The surface this binder covers is mostly helical and largely hydrophobic, with a few polar and charged side chains among the greasy ones. It belongs to a bacterial SPW repeat-containing integral membrane domain-containing protein, and the sequence used may be just one domain of it.

The target: MDQPISRRQHAIPEFTMIPSIAAAPAAFGFTHDKTASTLCYVLSGTALLSALFTRAEWGAVKVIPYKTHLALDAVSGLTALAAPWLFGFAKNTRARNAFLAMGAIASIVTALSRPEEMPKYRTR

The starting design, a 64-residue minibinder that meets it with two helices: MEHMQKLHELMVEIFAIFAIANDIADADDGGVSEEERERQRERIPAFLLFFSSTYSFFYHPVNN

Backbone model:
Amino acid sequence: MDQPISRRQHAIPEFTMIPSIAAAPAAFGFTHDKTASTLCYVLSGTALLSALFTRAEWGAVKVIPYKTHLALDAVSGLTALAAPWLFGFAKNTRARNAFLAMGAIASIVTALSRPEEMPKYRTR
Amino acid sequence: MEHMQKLHELMVEIFAIFAIANDIADADDGGVSEEERERQRERIPAFLLFFSSTYSFFYHPVNN
């Protein structure tokens, strides 16, 4: 599969989505749904921590391999897609559609991202 | 066109599609007033502006 998003470029959608996910309950109008809202805040915070700990140009504490970060993004995306049914808010249309949008975006960004580690962290 | 600009457009389109789906669903829901639908329709453009501004902010240092 063609994966045009470089490791450096991955920061653009990643750091854009982090605050956008946290804003989604207000933007899509589901702040009253505590389960869905809390999950947005958890996903956003988890993504921020994962990003800050990633071995990439944009990581602050370079501990987590970049491939591991991409796996966490994939899990987060799939979790977001399944969350309305897993956590019982599928009948809340506003929350469900927001999670579908966010999960679709996370999955696409992850699928298009090249899983190449920084040269410094590649093993022989 | 650079692939990161295409990605930006796709992300915005996905948000917009699901926002439209919400408005359609609200119209079909007798428990949602027209005032509530109007407030919701006003929030989405503001959110998309925020999203696009944030994307542009991070785009500039990465592709400088």

Every structure and outcome here is computed, so real binding may differ. Each step mutates the current lead, which at first is the starting design.

How does a variant with F51Y and F58I compare with the current lead? Its predicted affinity falls far short. In the lead, F51 rests against the target's T16, M17 and S20, and F58 against the target's F15. One mutation adds a hydroxyl and the other removes a ring, but the variant cannot be placed reliably, so we cannot say which does the harm.

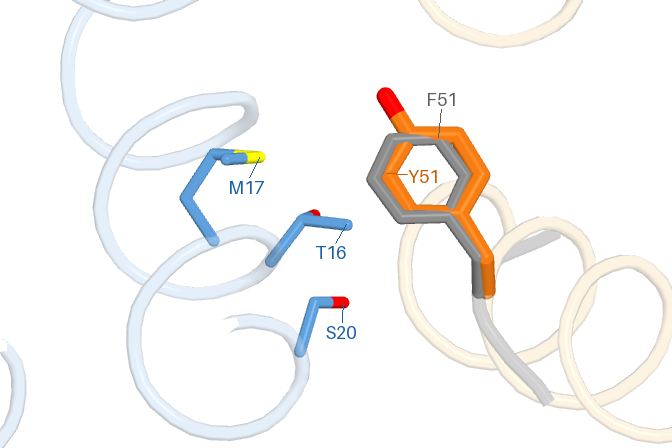
F51Y beside the target's T16, M17 and S20, with the old side chain gray, the new one orange and target residues blue. Only one of the repeated predictions is pictured each time, with dashes for its possible hydrogen bonds; a bond that most other predictions lack is treated as absent in the text.

Are D26H and F50S tolerated together? No, predicted affinity drops sharply, and no dependable binding arrangement emerges. D26 forms a salt bridge with the target's R94, and F50 covers the target's P19. Histidine gives up the negative charge and serine the hydrophobic ring, so either could be responsible.

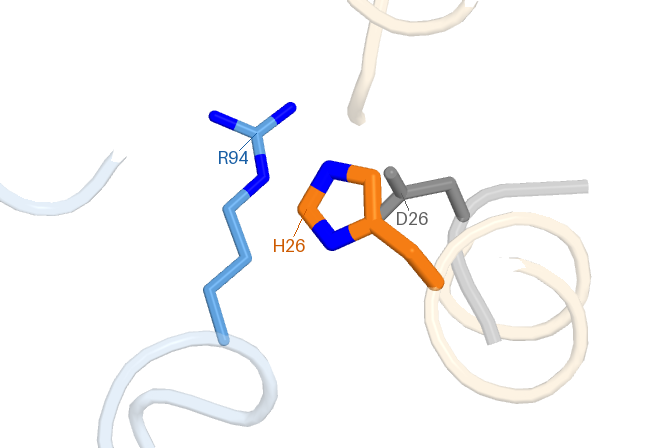
D26H beside the target's R94.

Is binding lost with F15E and N63I? Yes, it is expected to decline steeply, with the variant's position left uncertain. The binder's F15 sits among the target's M17, F28, A101 and I105, while N63 only brushes the target's Q9 and I12. A charge in that greasy pocket is the likelier culprit, though it is not tested alone.

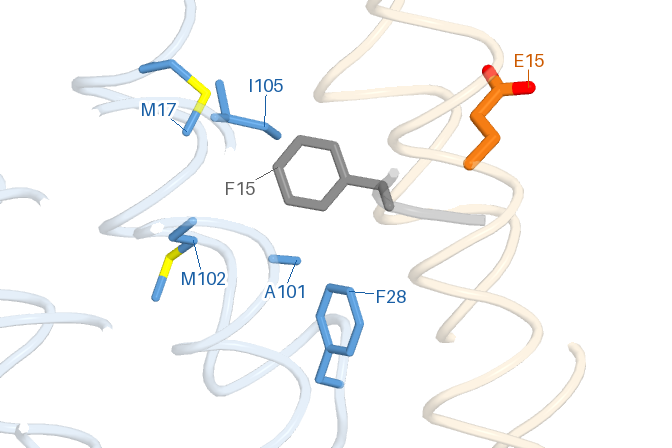
F15E, laid onto the earlier design's pose, among the target's M17, F28, A101, M102 and I105.

Where do I20E and E38K leave us? This variant is predicted to outperform the current lead, and takes its place. Neither position holds a lasting contact with the target, before or after, although the binder's Q40 now reaches the target's R94. The new charges may suit the binder's own surface, but that is a guess.

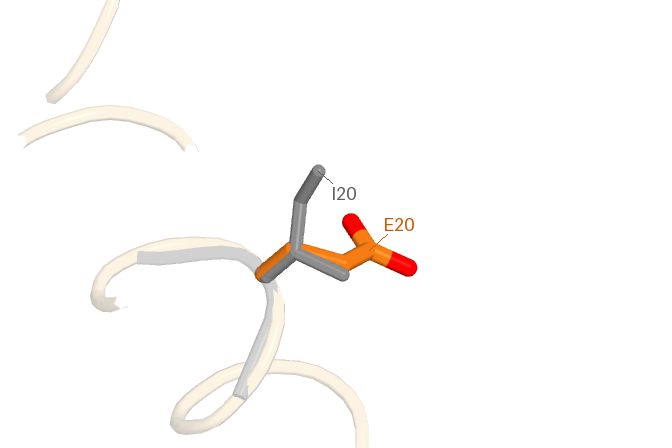
I20E, with no target residue close enough to draw.

Can the binder accept I24A and N63K? Yes, predicted affinity even improves, and both are carried forward. Position 24 stays off the target, K63 gives up the asparagine's faint touch on the target's Q9 and I12, and the binder's A25 loses the target's T93. The contacts do not explain the gain.

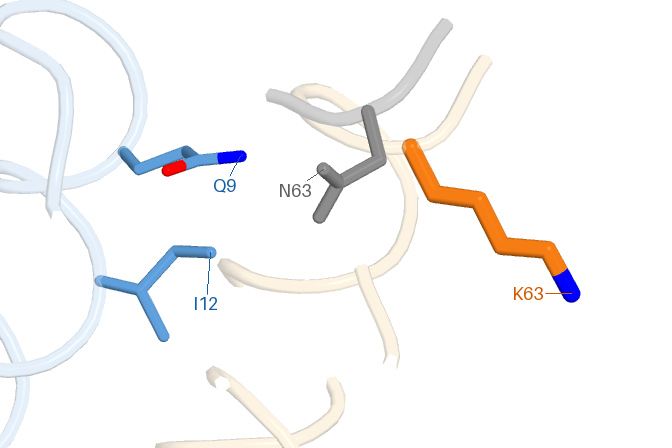
N63K near the target's Q9 and I12.

Does M4V cost any binding? Yes, a great deal in the prediction. M4 stretches across the target's I5, Q9 and I12, and the shorter valine misses I5. The binder's L7 picks that residue up, but its H3 loses hydrogen bonds to the target's Q9 and P4 backbone. Methionine's reach probably helps seat this end of the first helix.

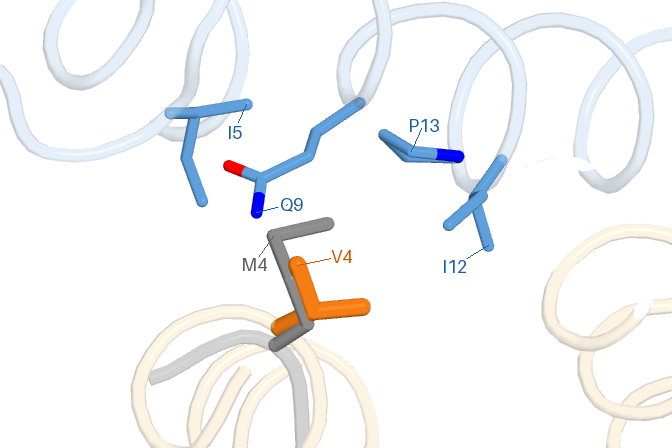
M4V with the target's I5, Q9, I12 and P13.

How do F47N and F50W measure up against the current lead? They are predicted to fall far below it, with no trustworthy placement on the target. F47 lies over the target's S20, A23, A27 and F28, a patch that asparagine would cover poorly. Tryptophan might also crowd the target's P19, where F50 rests, and the two effects cannot be separated.

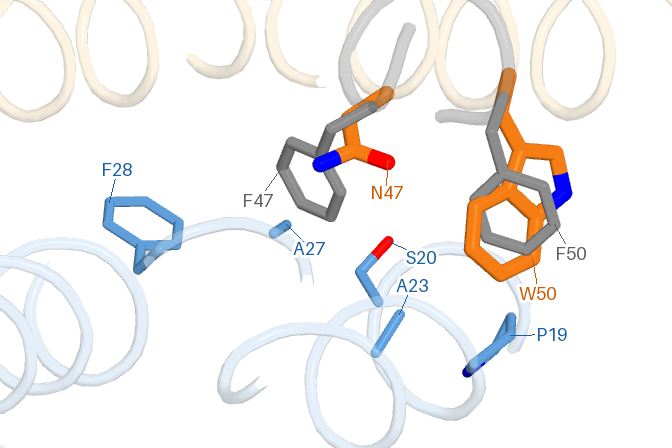
F47N and F50W with the target's P19, S20, A23, A27 and F28.

Is M11V tolerated? No, much of the predicted affinity is lost. M11 spans the target's P13, M17 and I105, and valine keeps only I105. Both side chains are hydrophobic, so this site seems to need a long, flexible one that can bridge the target's helices.

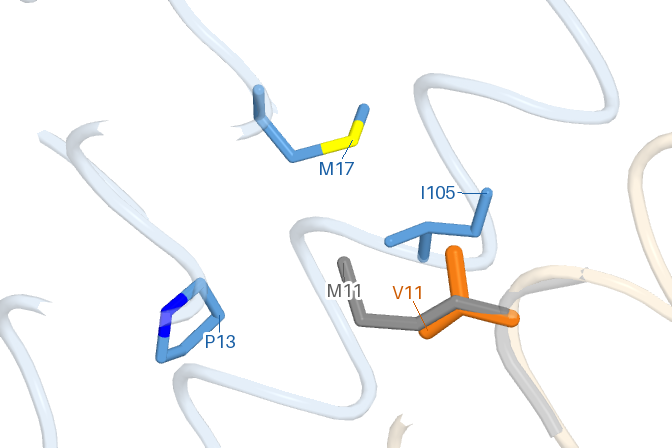
M11V with the target's P13, M17 and I105.

Does binding suffer with M11Y and F18N? Yes, the predicted decline is large, and the binder finds no convincing position. Tyrosine brings a rigid ring to the space M11 fills, while asparagine removes the ring that meets the target's N97, L100 and A101. Poor fit, lost hydrophobic cover or both could be at work.

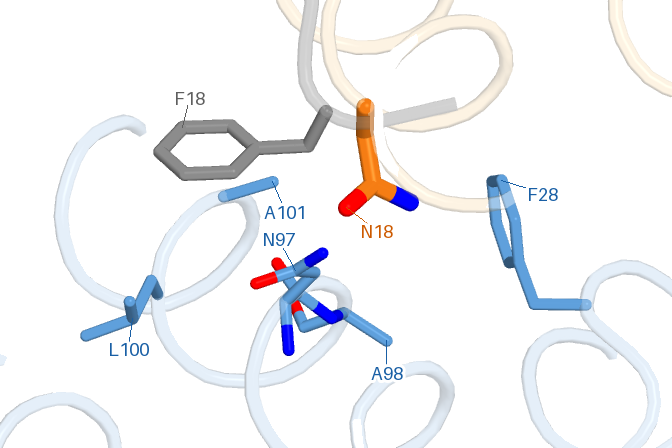
F18N with the target's F28, N97, A98, L100 and A101.

How does a variant with L7H and F15W compare? Its modelled affinity is far below the current lead's. L7 contacts the target's P13 and V109, whereas the more polar histidine meets I5 and L112 instead. W15 keeps the phenylalanine's partners and adds the target's M102, but the binder's M11 loses the target's M17. Together the mutations appear to unsettle a close fit, despite some new contacts.

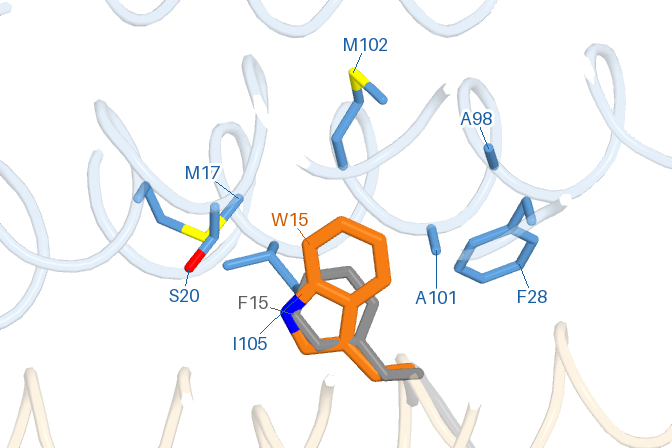
F15W among the target's M17, S20, F28, A101, M102 and I105.

Is there room for G31N? Yes, predicted affinity rises, and this variant becomes the current lead. The position lies in the loop between the binder's helices, and neither residue engages the target. Asparagine may make the loop less floppy, though the contacts offer no explanation.

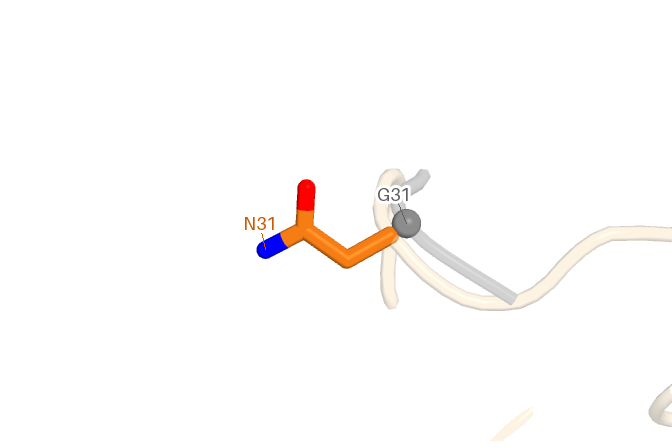
G31N, with no target residue within drawing distance.

Is binding lost with F18M and I44K? Yes, it is predicted to weaken greatly. M18 keeps the target's N97 and A101 but misses L100, and K44 abandons the target's F28, which isoleucine touches. The binder's Q40 also loses F28 and its hydrogen bond to the target's A27 backbone. Thinner hydrophobic cover at either site could account for the drop.

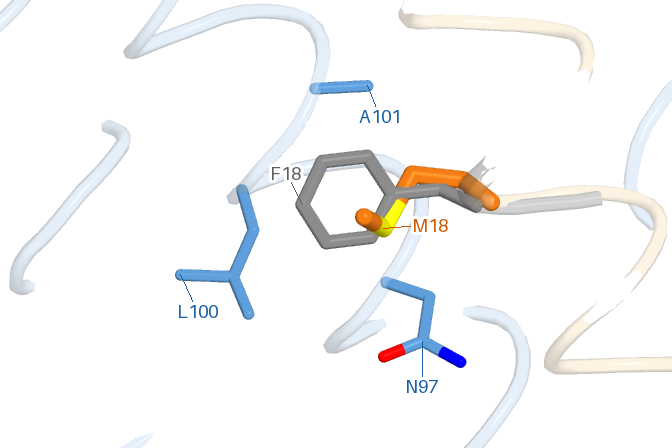
F18M with the target's N97, L100 and A101.

How do F15V and F50N fare against the current lead? They fall far short in predicted affinity. Valine merely grazes the target's F28 and I105 in the pocket phenylalanine fills, and N50 leaves the target's P19. Farther away, the binder's V62 loses the target's Q9 and I12. Removing both rings may loosen the whole interface.

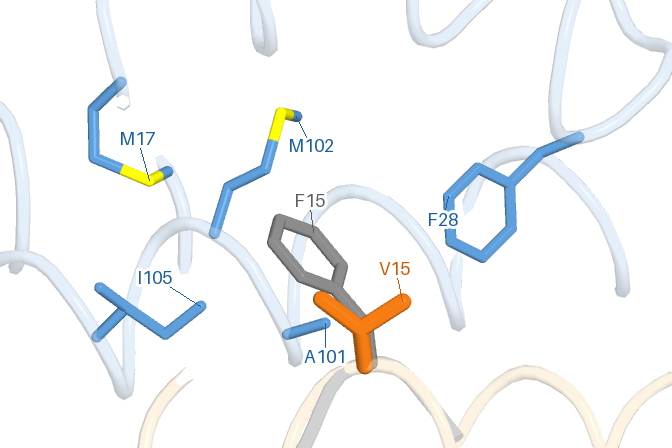
F15V among the target's M17, F28, A101, M102 and I105.

Are D26S and F47W tolerated? No, the expected loss of affinity is large. W47 keeps the phenylalanine's partners and adds a hydrogen bond to the target's S20 backbone, but S26 cannot form the salt bridge with the target's R94. The binder's N22 and Q40 also lose hydrogen bonds to the target's N97 and A27, while others form nearby. The missing charge, the extra bulk or both may outweigh the new bonds.

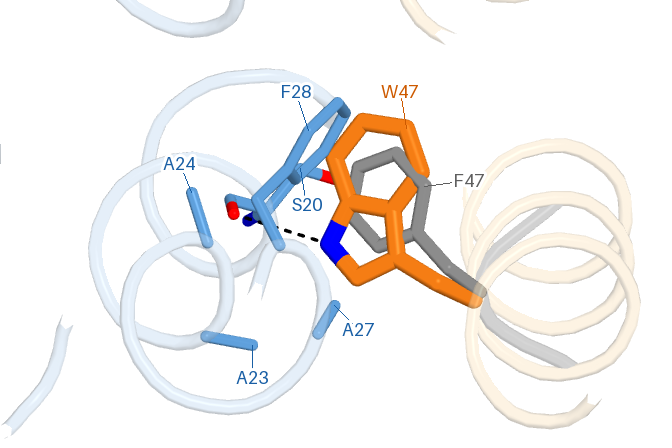
F47W with the target's S20, A23, A24, A27 and F28.

Do E36D and P61L weaken binding? No, it is predicted to strengthen, and both join the current lead. E36 has a salt bridge with the target's R94, which the shorter aspartate scarcely reaches, and the binder's R43 now sits near that like charge. Leucine, unlike proline, brushes the target's R8, and the binder's V62 backbone gains a hydrogen bond to R8. Removing a proline may steady the end of the second helix, but neither mutation is tested alone.

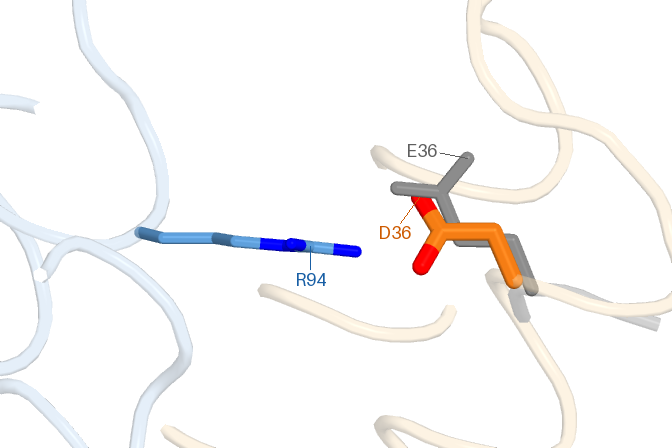
E36D beside the target's R94.

How does a variant with M1T and V62Q compare? It is predicted to fall short of the current lead, though not drastically. T1 loses the methionine's contact with the target's Q9. Q62 still meets the target's R8 and I12, and hydrogen bonds to the R8 backbone, but it too loses Q9. Less cover around Q9 is a plausible cause.

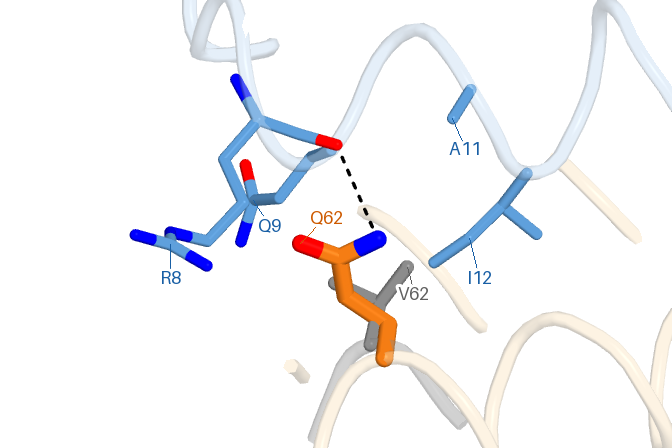
V62Q with the target's R8, Q9, A11 and I12.

Can the binder take F47D and T54A? No, predicted affinity falls a long way. Of the phenylalanine's partners, aspartate keeps only the target's A27, and A54 hardly reaches the target's T16, where threonine rests. The binder's F15 also loses the target's M17 and A101. A charge on this nonpolar patch is the stronger suspect, though the smaller residue at 54 may contribute.

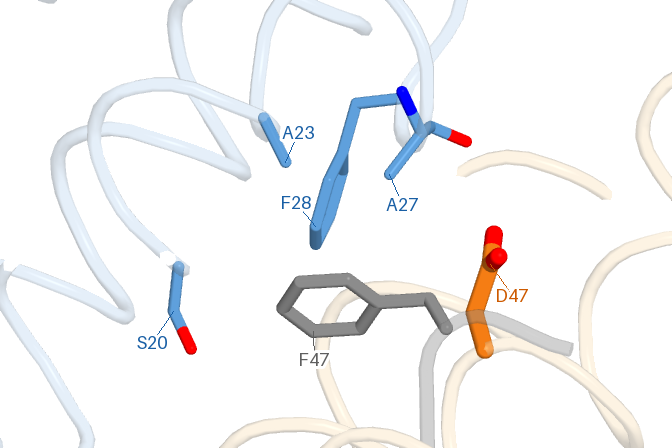
F47D with the target's S20, A23, A27 and F28.

The best design overall carries I20E, I24A, G31N, E36D, E38K, P61L and N63K. It is predicted to bind far better than the starting design, with a confidently modelled interface.

Its sequence: MEHMQKLHELMVEIFAIFAEANDAADADDGNVSEEDRKRQRERIPAFLLFFSSTYSFFYHLVKN

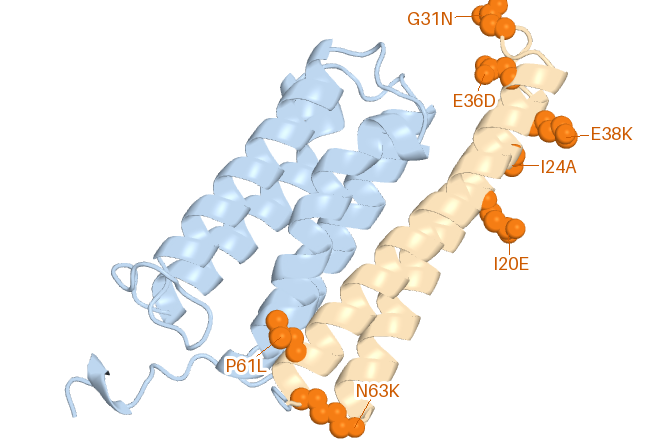
The final complex, with the target pale blue, the binder pale orange and side chains that differ from the start as orange spheres.

So what does this target want? The predictions favor a continuous hydrophobic face. On the binder's first helix, the clearest evidence is for long, flexible methionines at 4 and 11, where valine alone is enough to do heavy damage. Paired mutations also point to keeping L7, F15 and F18, against the target's P13, F28 and the stretch from N97 to V109. On the second helix they favor I44, F47, F50, F51, T54 and F58 along the target's I12 to F28, with V62 near the target's Q9.

Around that face, the best design retains the binder's D26 salt bridge to the target's R94, and hydrogen bonds from its H3, N22 and Q40. The predictions argue against shortening the central side chains, making them polar or charged, or assuming that a larger ring will fit better. The predicted gains come from the rim, the loop and positions away from the target, with the hydrophobic core left intact.